# Fitting a minibinder to a strand and helix of a Saccharomonospora protein

An exposed β-strand offers backbone hydrogen bonds to almost any strand that lines up with it, so a selective binder must also suit the surrounding side chains. In this target, a Saccharomonospora protein of the polyketide cyclase / dehydrase and lipid transport family, the strand lies beside a helical surface that mixes aromatic and charged groups. The problem was to pair with one while complementing the other.

All structures and outcomes here were computed, with each verdict resting on a predicted interface rather than an experiment.

Target sequence: MITITHTQTVGASPDQWEHCLERLERKARAPMGFVPAIVGCSVLAEYDDGFLRRIELPDGTRLRERVFVHSADHFVFDQVDDPDLTAIENRLTVSEGEIRFTIRVTLSAKGTERAFGDVEWFRGTHDYFGSTVESIVAGLAAHRD

Starting 71-residue minibinder: MRKFPPDSILSVVMDLPPAGPGDPPRTHRLTRRGVDDLARLIRFARRAARVLERRYGPVEAITIQRVYPRL

Predicted starting complex, target first:
């Protein structure tokens, strides 16, 4: 099973931690403006451990994601409607006095075989989530004075 | 096409079964600097995993990891 991770620094000051957590939750519920490929999102149901959301892509595709909130700094987006992806994780950490954001993408068994047999699909997938992490980090770092 | 920062670090991490009962899981890491050929990397990862499986048992996970340097 293939997993793809991207890790990028959000900011140099742990004083911004609570604001980054608030923005991470806002992104999970309303990802437009953080994730360029998402043009719409509705929260369909609330649960004790998270929620169910439906995202819309620019081509009109709608995908459900079961979001688990393990902690304010750790969200898991189970991919209900994607045959190639099992889950996407978002995690904020503090390391060496910096706030860092990690996206982790877990491929399904089908997605793993696709990555081996269709290297251009794998490159596109890897690069897409690299651009996604950059966009998310920019949104998390945007604090007004 | 999105550019990655210079000096980003790209690694292939393979999680292997423990050497014996009670031992910690083992990892094998290959690290590259800068922009690498992802097509060659994923093909290499598949071949290396098959070699490791003959010796150590099924590879439990293959992680393609990219870490961006500070600034």
């Amino acid at each position: 099973m293939i997993t793809i991770t991207h890790t990028q620094t959000v900011g140099a000051s742990p004083d911004q931690w609570e604001h980054c957590l608030e923005r991470l939750e806002r992104k999970a519920r309303a990802p437009m403006g953080f994730v360029p490929a998402i043009v719409g999102c509705s929260v369909l149901a609330e649960y004790d451990d998270g929620f169910l959301r439906r995202i819309e892509l620019p081509d009109g595709t709608r995908l459900r994601e079961r979001v688990f909130v393990h902690s304010a700094d750790h969200f898991v987006f189970d991919q209900v409607d994607d045959p190639d992806l099992t889950a996407i994780e978002n995690r904020l950490t503090v390391s060496e006095g910096e706030i860092r954001f990690t996206i982790r993408v877990t491929l399904s068994a089908k997605g793993t075989e696709r990555a081996f047999g269709d290297v251009e699909w794998f490159r596109g997938t890897h690069d897409y989530f690299g651009s996604t992490v950059e966009s998310i980090v920019a949104g998390l770092a945007a604090h007004r004075d | 096409m999105r550019k990655f920062p210079p000096d980003s670090i790209l690694s292939v991490v393979m999680d292997l079964p423990p050497a014996g009962p009670g031992d910690p899981p083992r990892t094998h890491r290959l690290t590259r600097r800068g922009v690498d050929d992802l097509a060659r990397l994923i093909r290499f990862a598949r071949r290396a995993a098959r070699v490791l499986e003959r010796r150590y048992g099924p590879v439990e996970a293959i992680t393609i990891q990219r870490v961006y340097p500070r600034l």

Initially, the binder's third strand paired through I62, I64, R66 and Y68 with target M1, T3, T5 and T7. Its first helix placed L38, A39, I42 and R46 against the target surface spanning F116 to H126, while binder R2 and F4 reached further along that helix.

Each mutant was made from, and compared with, the best design so far, called the baseline. Replacements always refer to the binder.

## 1. I64->R and V67->T

My guess from the prediction is that I64->R with V67->T greatly weakens binding. No reliable pose emerged. Binder I64 had paired with target T3 and T5 and packed against F122, whereas V67 only grazed target T7. Arginine may suit that hydrophobic contact poorly, although neither replacement was tested alone.

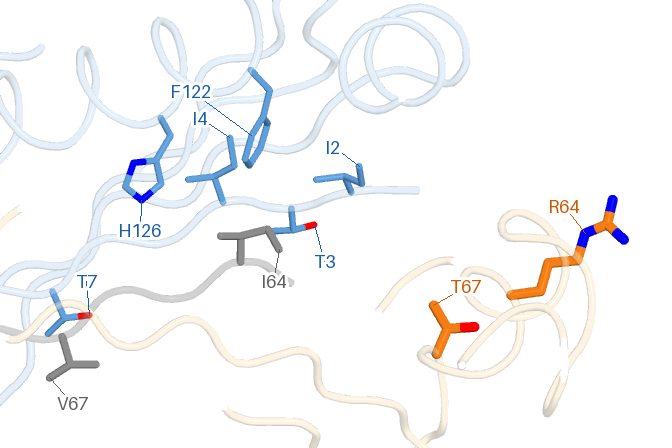
I64->R and V67->T laid onto the earlier pose near target T3, T7 and F122, with old side chains gray, new ones orange and target residues blue. Dashes in these pictures mark polar contacts in a single prediction; the discussion ignores those that don't recur across predictions.

## 2. I64->V, Y68->H and R70->H

I64->V, Y68->H and R70->H may render the binder far less potent than the baseline, according to the model, which could not place it confidently. The original residues had contacted target F122, H6 and Q8, and E98, respectively. Shrinking two packing side chains while removing a salt bridge partner may have been too much at once.

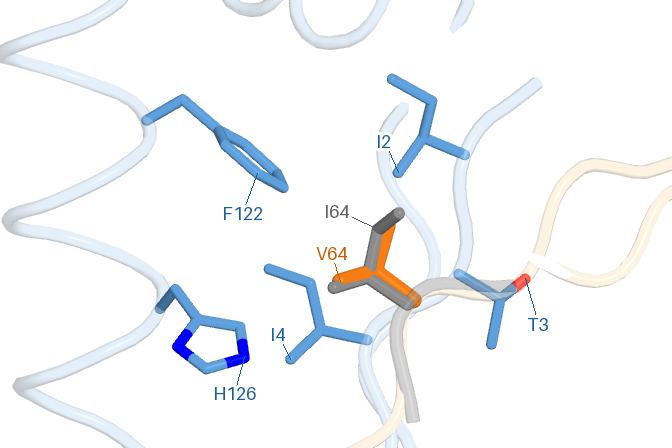
I64->V beside target T3, F122 and H126.

## 3. A39->S, A61->P and R70->K

Incorporating A39->S, A61->P and R70->K was predicted to leave affinity about the same. Serine still touched target V119, and lysine preserved the positive charge and the salt bridge to target E98. Proline added packing on target M1 and T3 without evident benefit, so the starting design remained the baseline.

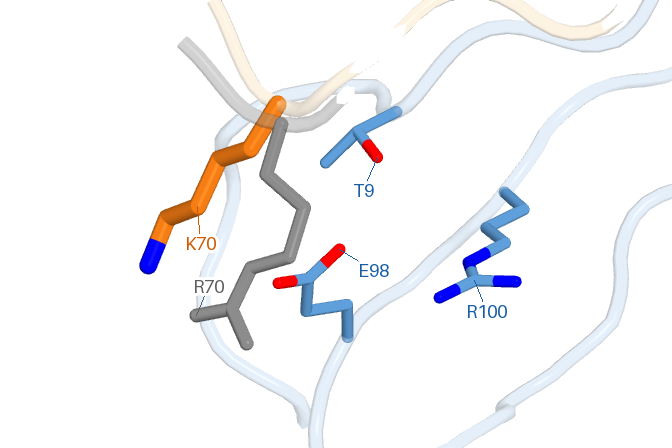
R70->K near target T9, E98 and R100.

## 4. M1->F, I62->V and Q65->N

I would expect M1->F, I62->V and Q65->N to weaken binding sharply. The modelled complex became uncertain. Binder M1 and Q65 had only brushed target D127 and T5, and I62 had paired through backbone atoms that valine also has. These contacts did not explain the loss.

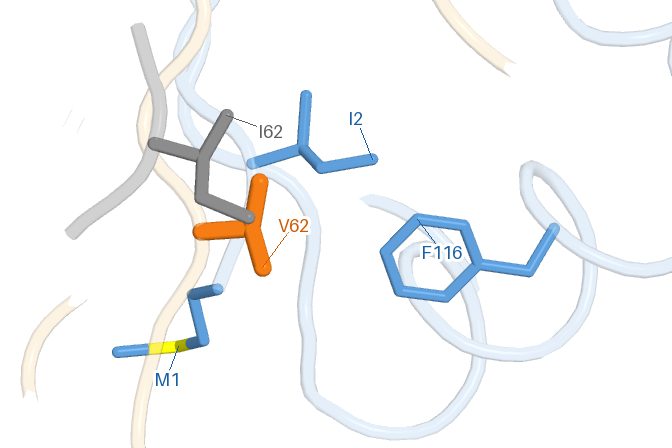
I62->V beside target M1, I2 and F116.

## 5. R2->S, R46->Q and Q65->L

R2->S, R46->Q and Q65->L may make the binder much less potent, as no dependable pose was predicted. Binder R2 had formed a salt bridge with target E134, R46 had rested on target F116, and Q65 had made little contact. Shortening both arginines plausibly loosened the two ends of the helical site.

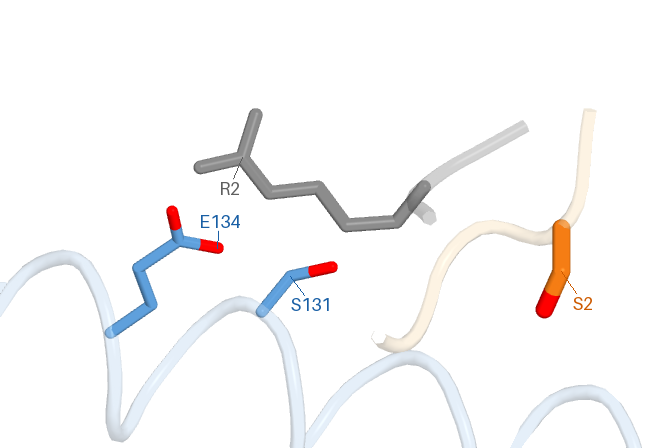
R2->S laid onto the earlier pose near target S131 and E134.

## 6. R2->K and L38->V

Incorporating R2->K and L38->V was predicted to boost affinity. Lysine kept the contacts with target S131 and E134 and added D127 and G130. The smaller valine stayed on target F122 and H126 but released R123, which formed a salt bridge with binder D37. Binder I42 and R43 also gained packing on target I2 and V119, suggesting that the helix had settled more favorably. Both replacements entered the baseline.

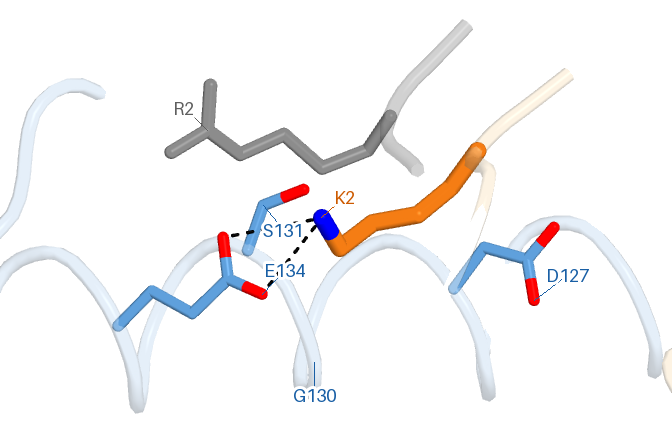
R2->K among target D127, G130, S131 and E134.

## 7. I62->V and R70->E

My reading of the prediction is that I62->V with R70->E weakens binding. Valine retained the backbone bonds to target M1 and T3. Binder R70 only grazed target T9 in this baseline, and glutamate made no lasting contact. Charge reversal near target E98, or the smaller side chain at 62, might have been responsible.

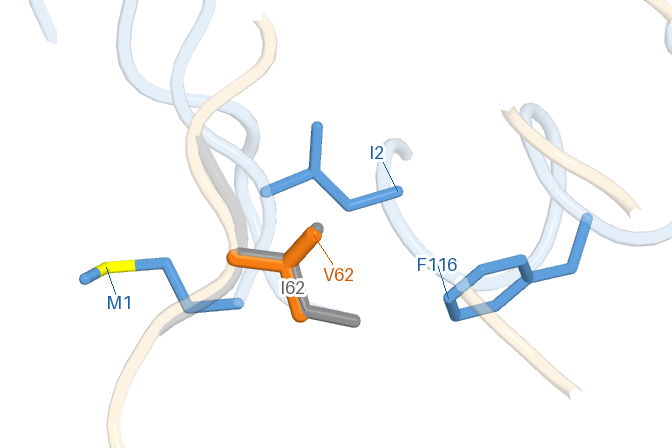
I62->V near target M1, I2 and F116.

## 8. D37->Q, I42->F and R66->Q

D37->Q, I42->F and R66->Q may leave the binder less potent, the calculation suggested. Neutral Q37 lost the salt bridge to target R123, and Q66 kept its strand pairing but no longer reached target H126. Phenylalanine added target A115 to the hydrophobic contacts, and binder R43 found target E120, but these gains apparently fell short of the losses.

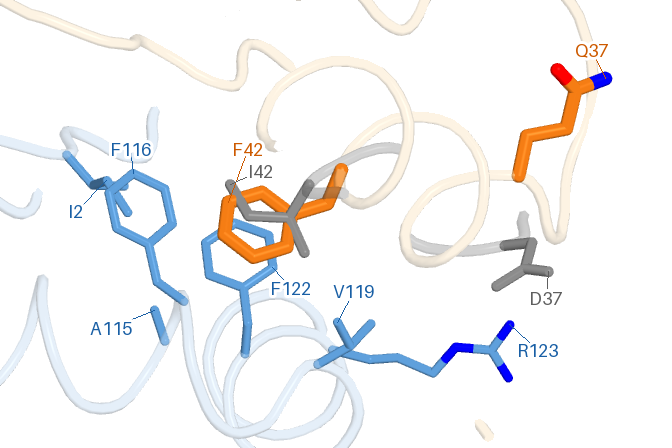
I42->F and D37->Q facing target F116, V119, F122 and R123.

## 9. E60->D, I64->V and L71->S

Incorporating E60->D, I64->V and L71->S was expected to make little difference to affinity. Valine maintained both the strand pairing and the packing on target F122, while positions 60 and 71 stayed peripheral. A smaller hydrophobic residue was therefore tolerated at 64 here, making it a less likely sole cause of mutant 2's result. The baseline was unchanged.

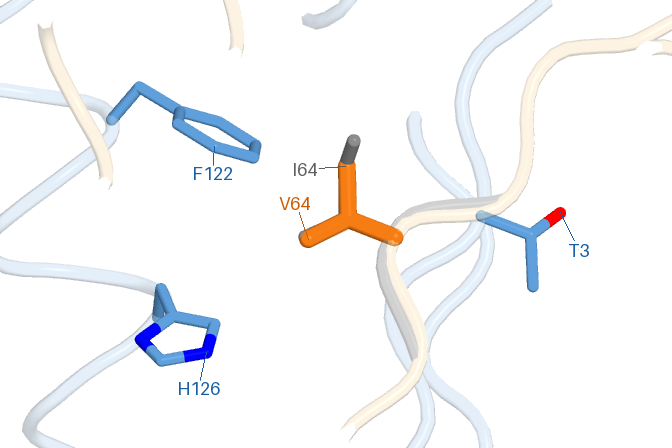
I64->V with target T3, F122 and H126.

## 10. K2->R, F4->Y and R46->Y

My guess from the model is that K2->R, F4->Y and R46->Y together strengthen binding. Y4 kept the ring's packing on target H6, H126 and D127 and added a hydrogen bond to D127, plausibly through its hydroxyl. Y46 offered target F116 an aromatic partner. Position 2 lost its contacts, including the salt bridge to target E134, while binder K3 moved against D127. The tyrosines seemed the likelier contributors, though neither was isolated. This mutant became the baseline.

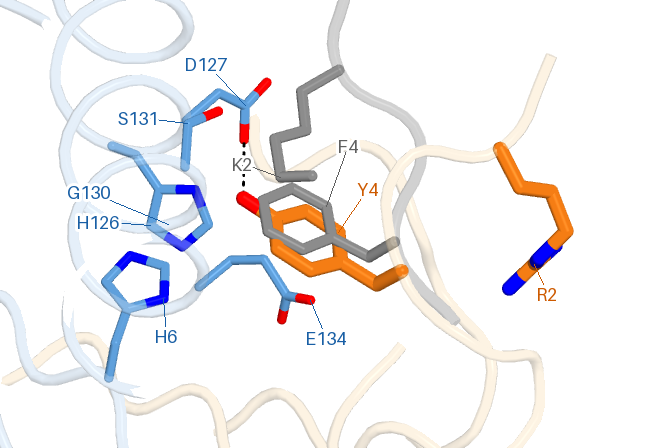
F4->Y and K2->R near target H6, H126, D127 and E134.

## 11. A39->L, Y46->K and L71->H

A39->L, Y46->K and L71->H may render the binder about as potent as the baseline, by prediction. Leucine packed more fully on target V119 and R123, but K46 only skimmed F116, and binder I42 lost that contact. H71 touched nothing steadily, while binder R70 regained its salt bridge to target E98. Gains and losses seemingly cancelled, and the mutant was set aside.

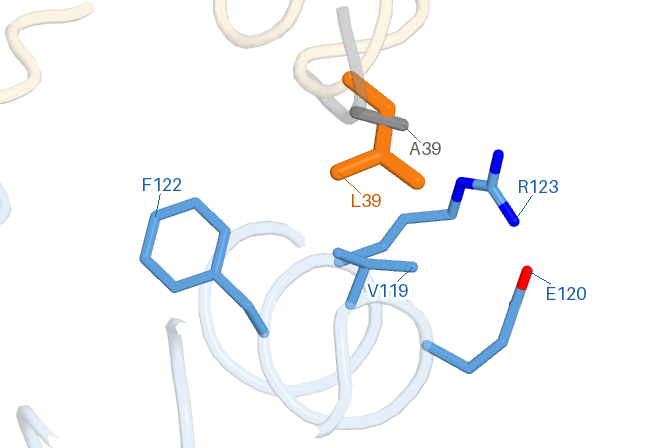
A39->L beside target V119, F122 and R123.

## 12. Y4->F, Q65->F and L71->E

Incorporating Y4->F, Q65->F and L71->E was predicted to reduce affinity severely, leaving no trustworthy pose. Phenylalanine lacked the hydroxyl with which Y4 could bond to target D127, yet earlier baselines had docked with F4. The other two replacements probably contributed, despite the slight contacts at those positions.

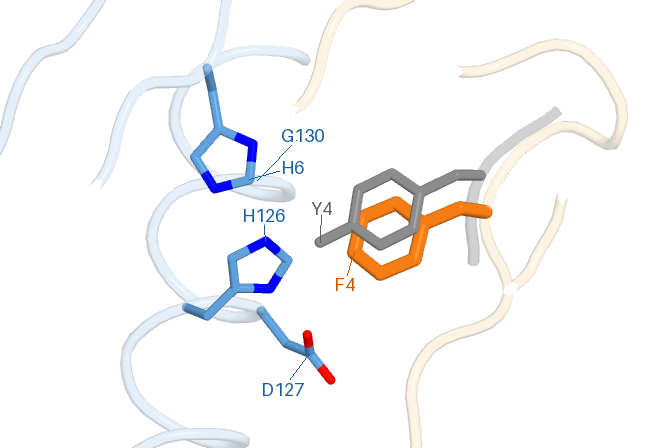
Y4->F near target H6, H126 and D127.

## 13. L10->V, T63->I and R70->L

I would expect L10->V, T63->I and R70->L to weaken binding greatly, since the model found no convincing arrangement. Binder L10 had grazed target H126, T63 had packed on T3, and R70 had lain against Q8 and V137. Replacing two polar residues with hydrocarbons may have suited these partly polar surroundings poorly.

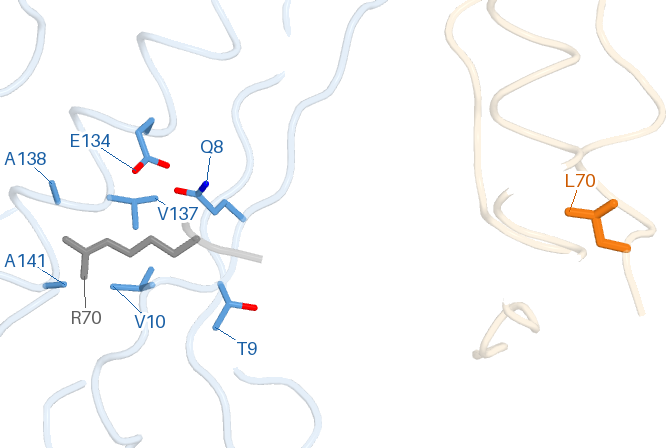
R70->L laid onto the earlier pose near target Q8, E134 and V137.

## 14. T63->Y, R66->H and V67->A

T63->Y, R66->H and V67->A may render the binder far less potent in the model, where its placement became unreliable. All three lay on the pairing strand, contacting target T3, H6 and H126, and T7, respectively. Their backbone groups remained, so the result suggested that side-chain fit also mattered along this strand.

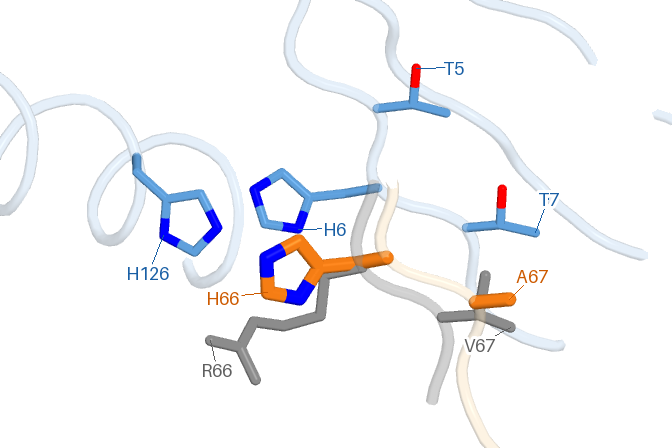
R66->H and V67->A alongside target T5, H6, T7 and H126.

## 15. V38->R and R43->K

Incorporating V38->R and R43->K was predicted to cut affinity sharply. K43 preserved the packing on target V119. R38 reached a salt bridge with target D127, but gave up valine's contact with F122 and brought positive charge close to R123. The bridge from binder D37 to R123 vanished too. Repulsion and lost hydrophobic packing probably outweighed the new ion pair.

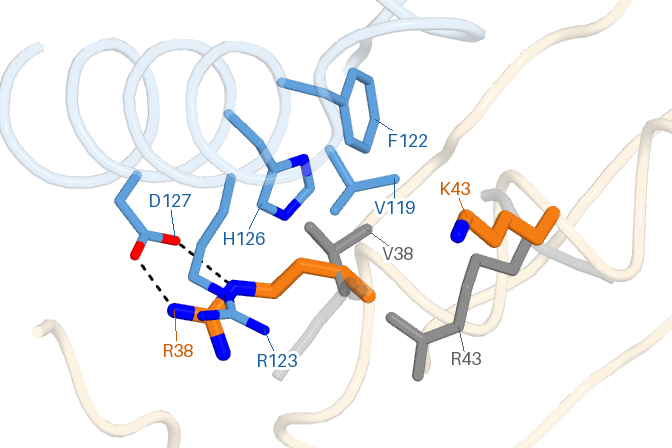
V38->R and R43->K facing target V119, F122, R123 and D127.

## 16. K3->E, L10->K and P69->K

My guess from the calculation is that K3->E, L10->K and P69->K substantially weaken binding. Where K3 had packed on target D127, glutamate put two negative charges together, a likely penalty. The new lysines lost faint contacts with target H126 and Q8, and binder Y4 and R66 slipped off target H6 and H126, respectively.

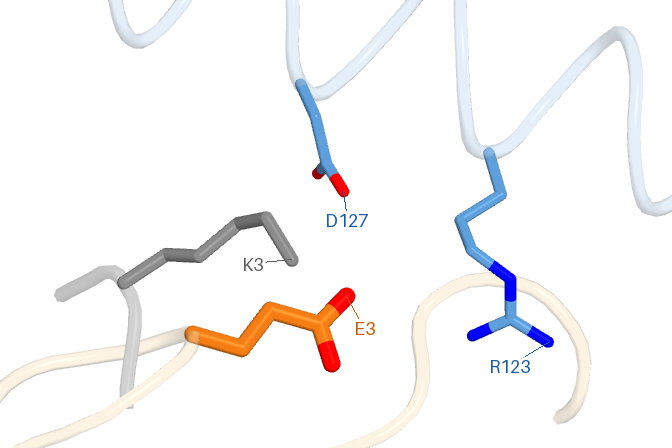
K3->E near target R123 and D127.

## 17. A61->W and Y68->H

A61->W with Y68->H may leave the binder's predicted potency roughly unchanged. Tryptophan spread over target M1, T3 and T106. Histidine kept the backbone pairing with target T7 and formed hydrogen bonds to H6 and E134. However, binder Y4 and V67 lost packing on target H6 and T7. The new contacts brought no net advantage, and the baseline stood.

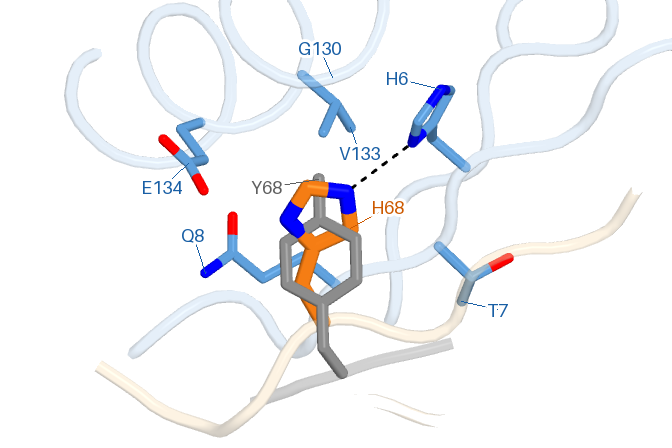
Y68->H among target H6, T7, Q8, V133 and E134.

## 18. K3->A, I42->T and Y46->F

Incorporating K3->A, I42->T and Y46->F was expected to reduce affinity. Alanine lost target D127, although binder R2 moved in. Threonine, smaller and more polar than isoleucine, kept target F122 but lost F116 and V119. F46 stayed on F116 and added target I2 and A115, which apparently did not compensate.

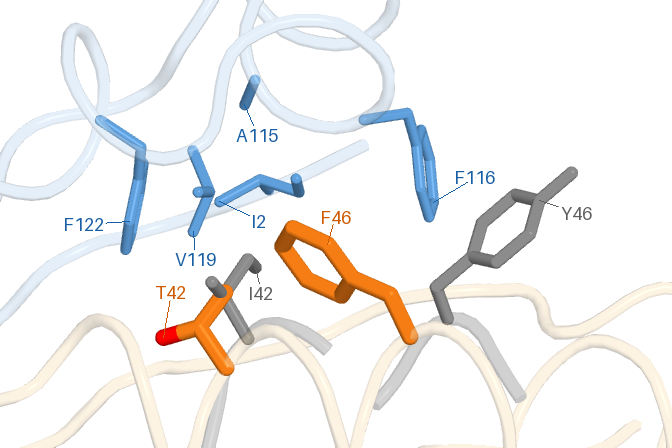
I42->T and Y46->F against target I2, A115, F116, V119 and F122.

## 19. M14->F, A49->K and A61->R

My reading of the model is that M14->F, A49->K and A61->R strengthen binding. Unlike alanine, K49 reached target F116, perhaps using its long aliphatic stem to extend the helix's packing. Position 14 made no steady target contact before or after. R61 approached the like-charged target R104, so the contacts explained the gain only partly. All three replacements were kept.

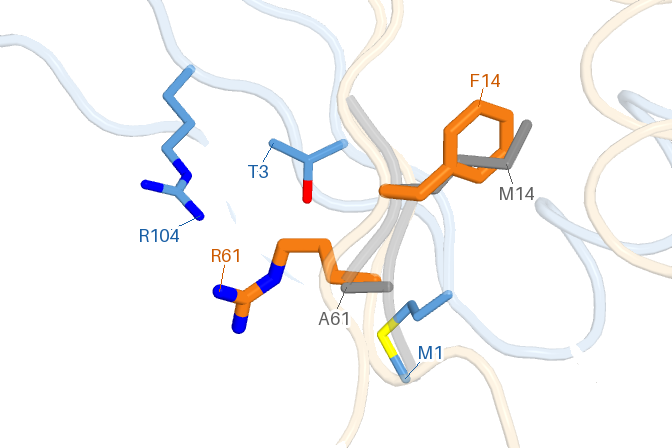
A61->R and M14->F, with target M1, T3 and R104 drawn.

## What this target wants from a binder

Mutant 19 was the best design overall, with a confidently modelled interface and far better predicted binding than the start. It carried F4->Y, M14->F, L38->V, R46->Y, A49->K and A61->R.

Final sequence: MRKYPPDSILSVVFDLPPAGPGDPPRTHRLTRRGVDDVARLIRFAYRAKRVLERRYGPVERITIQRVYPRL

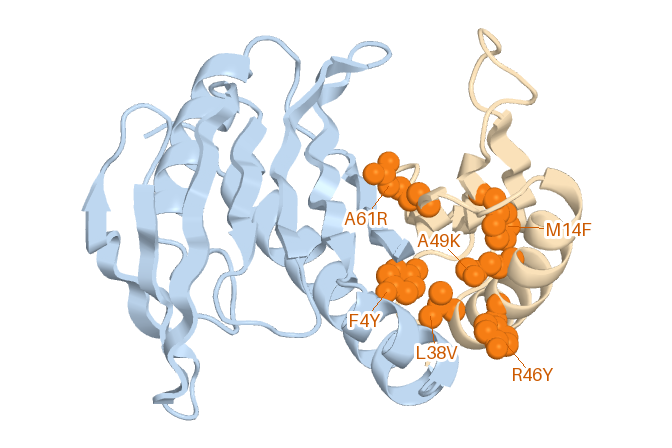
The whole final complex, with the target pale blue, the binder pale orange and side chains that differ from the start as orange spheres.

The predictions favored a strand pairing through binder positions 62, 64, 66 and 68 with target M1 to T7. Isoleucine or valine at 64 covered target F122, and the long R66 reached target H6 and H126.

On the binder's helix, they favored compact hydrophobic V38 and I42 against the patch formed by target F116, V119 and F122, with Y46 and K49 also covering F116. Around that patch, the preferred partners were acidic D37 for target R123, and basic K3 and hydrogen-bonding Y4 for target D127.

Because replacements came in groups, individual preferences remain inferences. The predictions disfavored mutants with arginine at binder position 38 or 64, a small polar residue at 42, an acid at 3, or a shorter side chain at 66. Every mutant that replaced binder Q65 also lost its pose, so even lightly contacting strand positions deserve caution.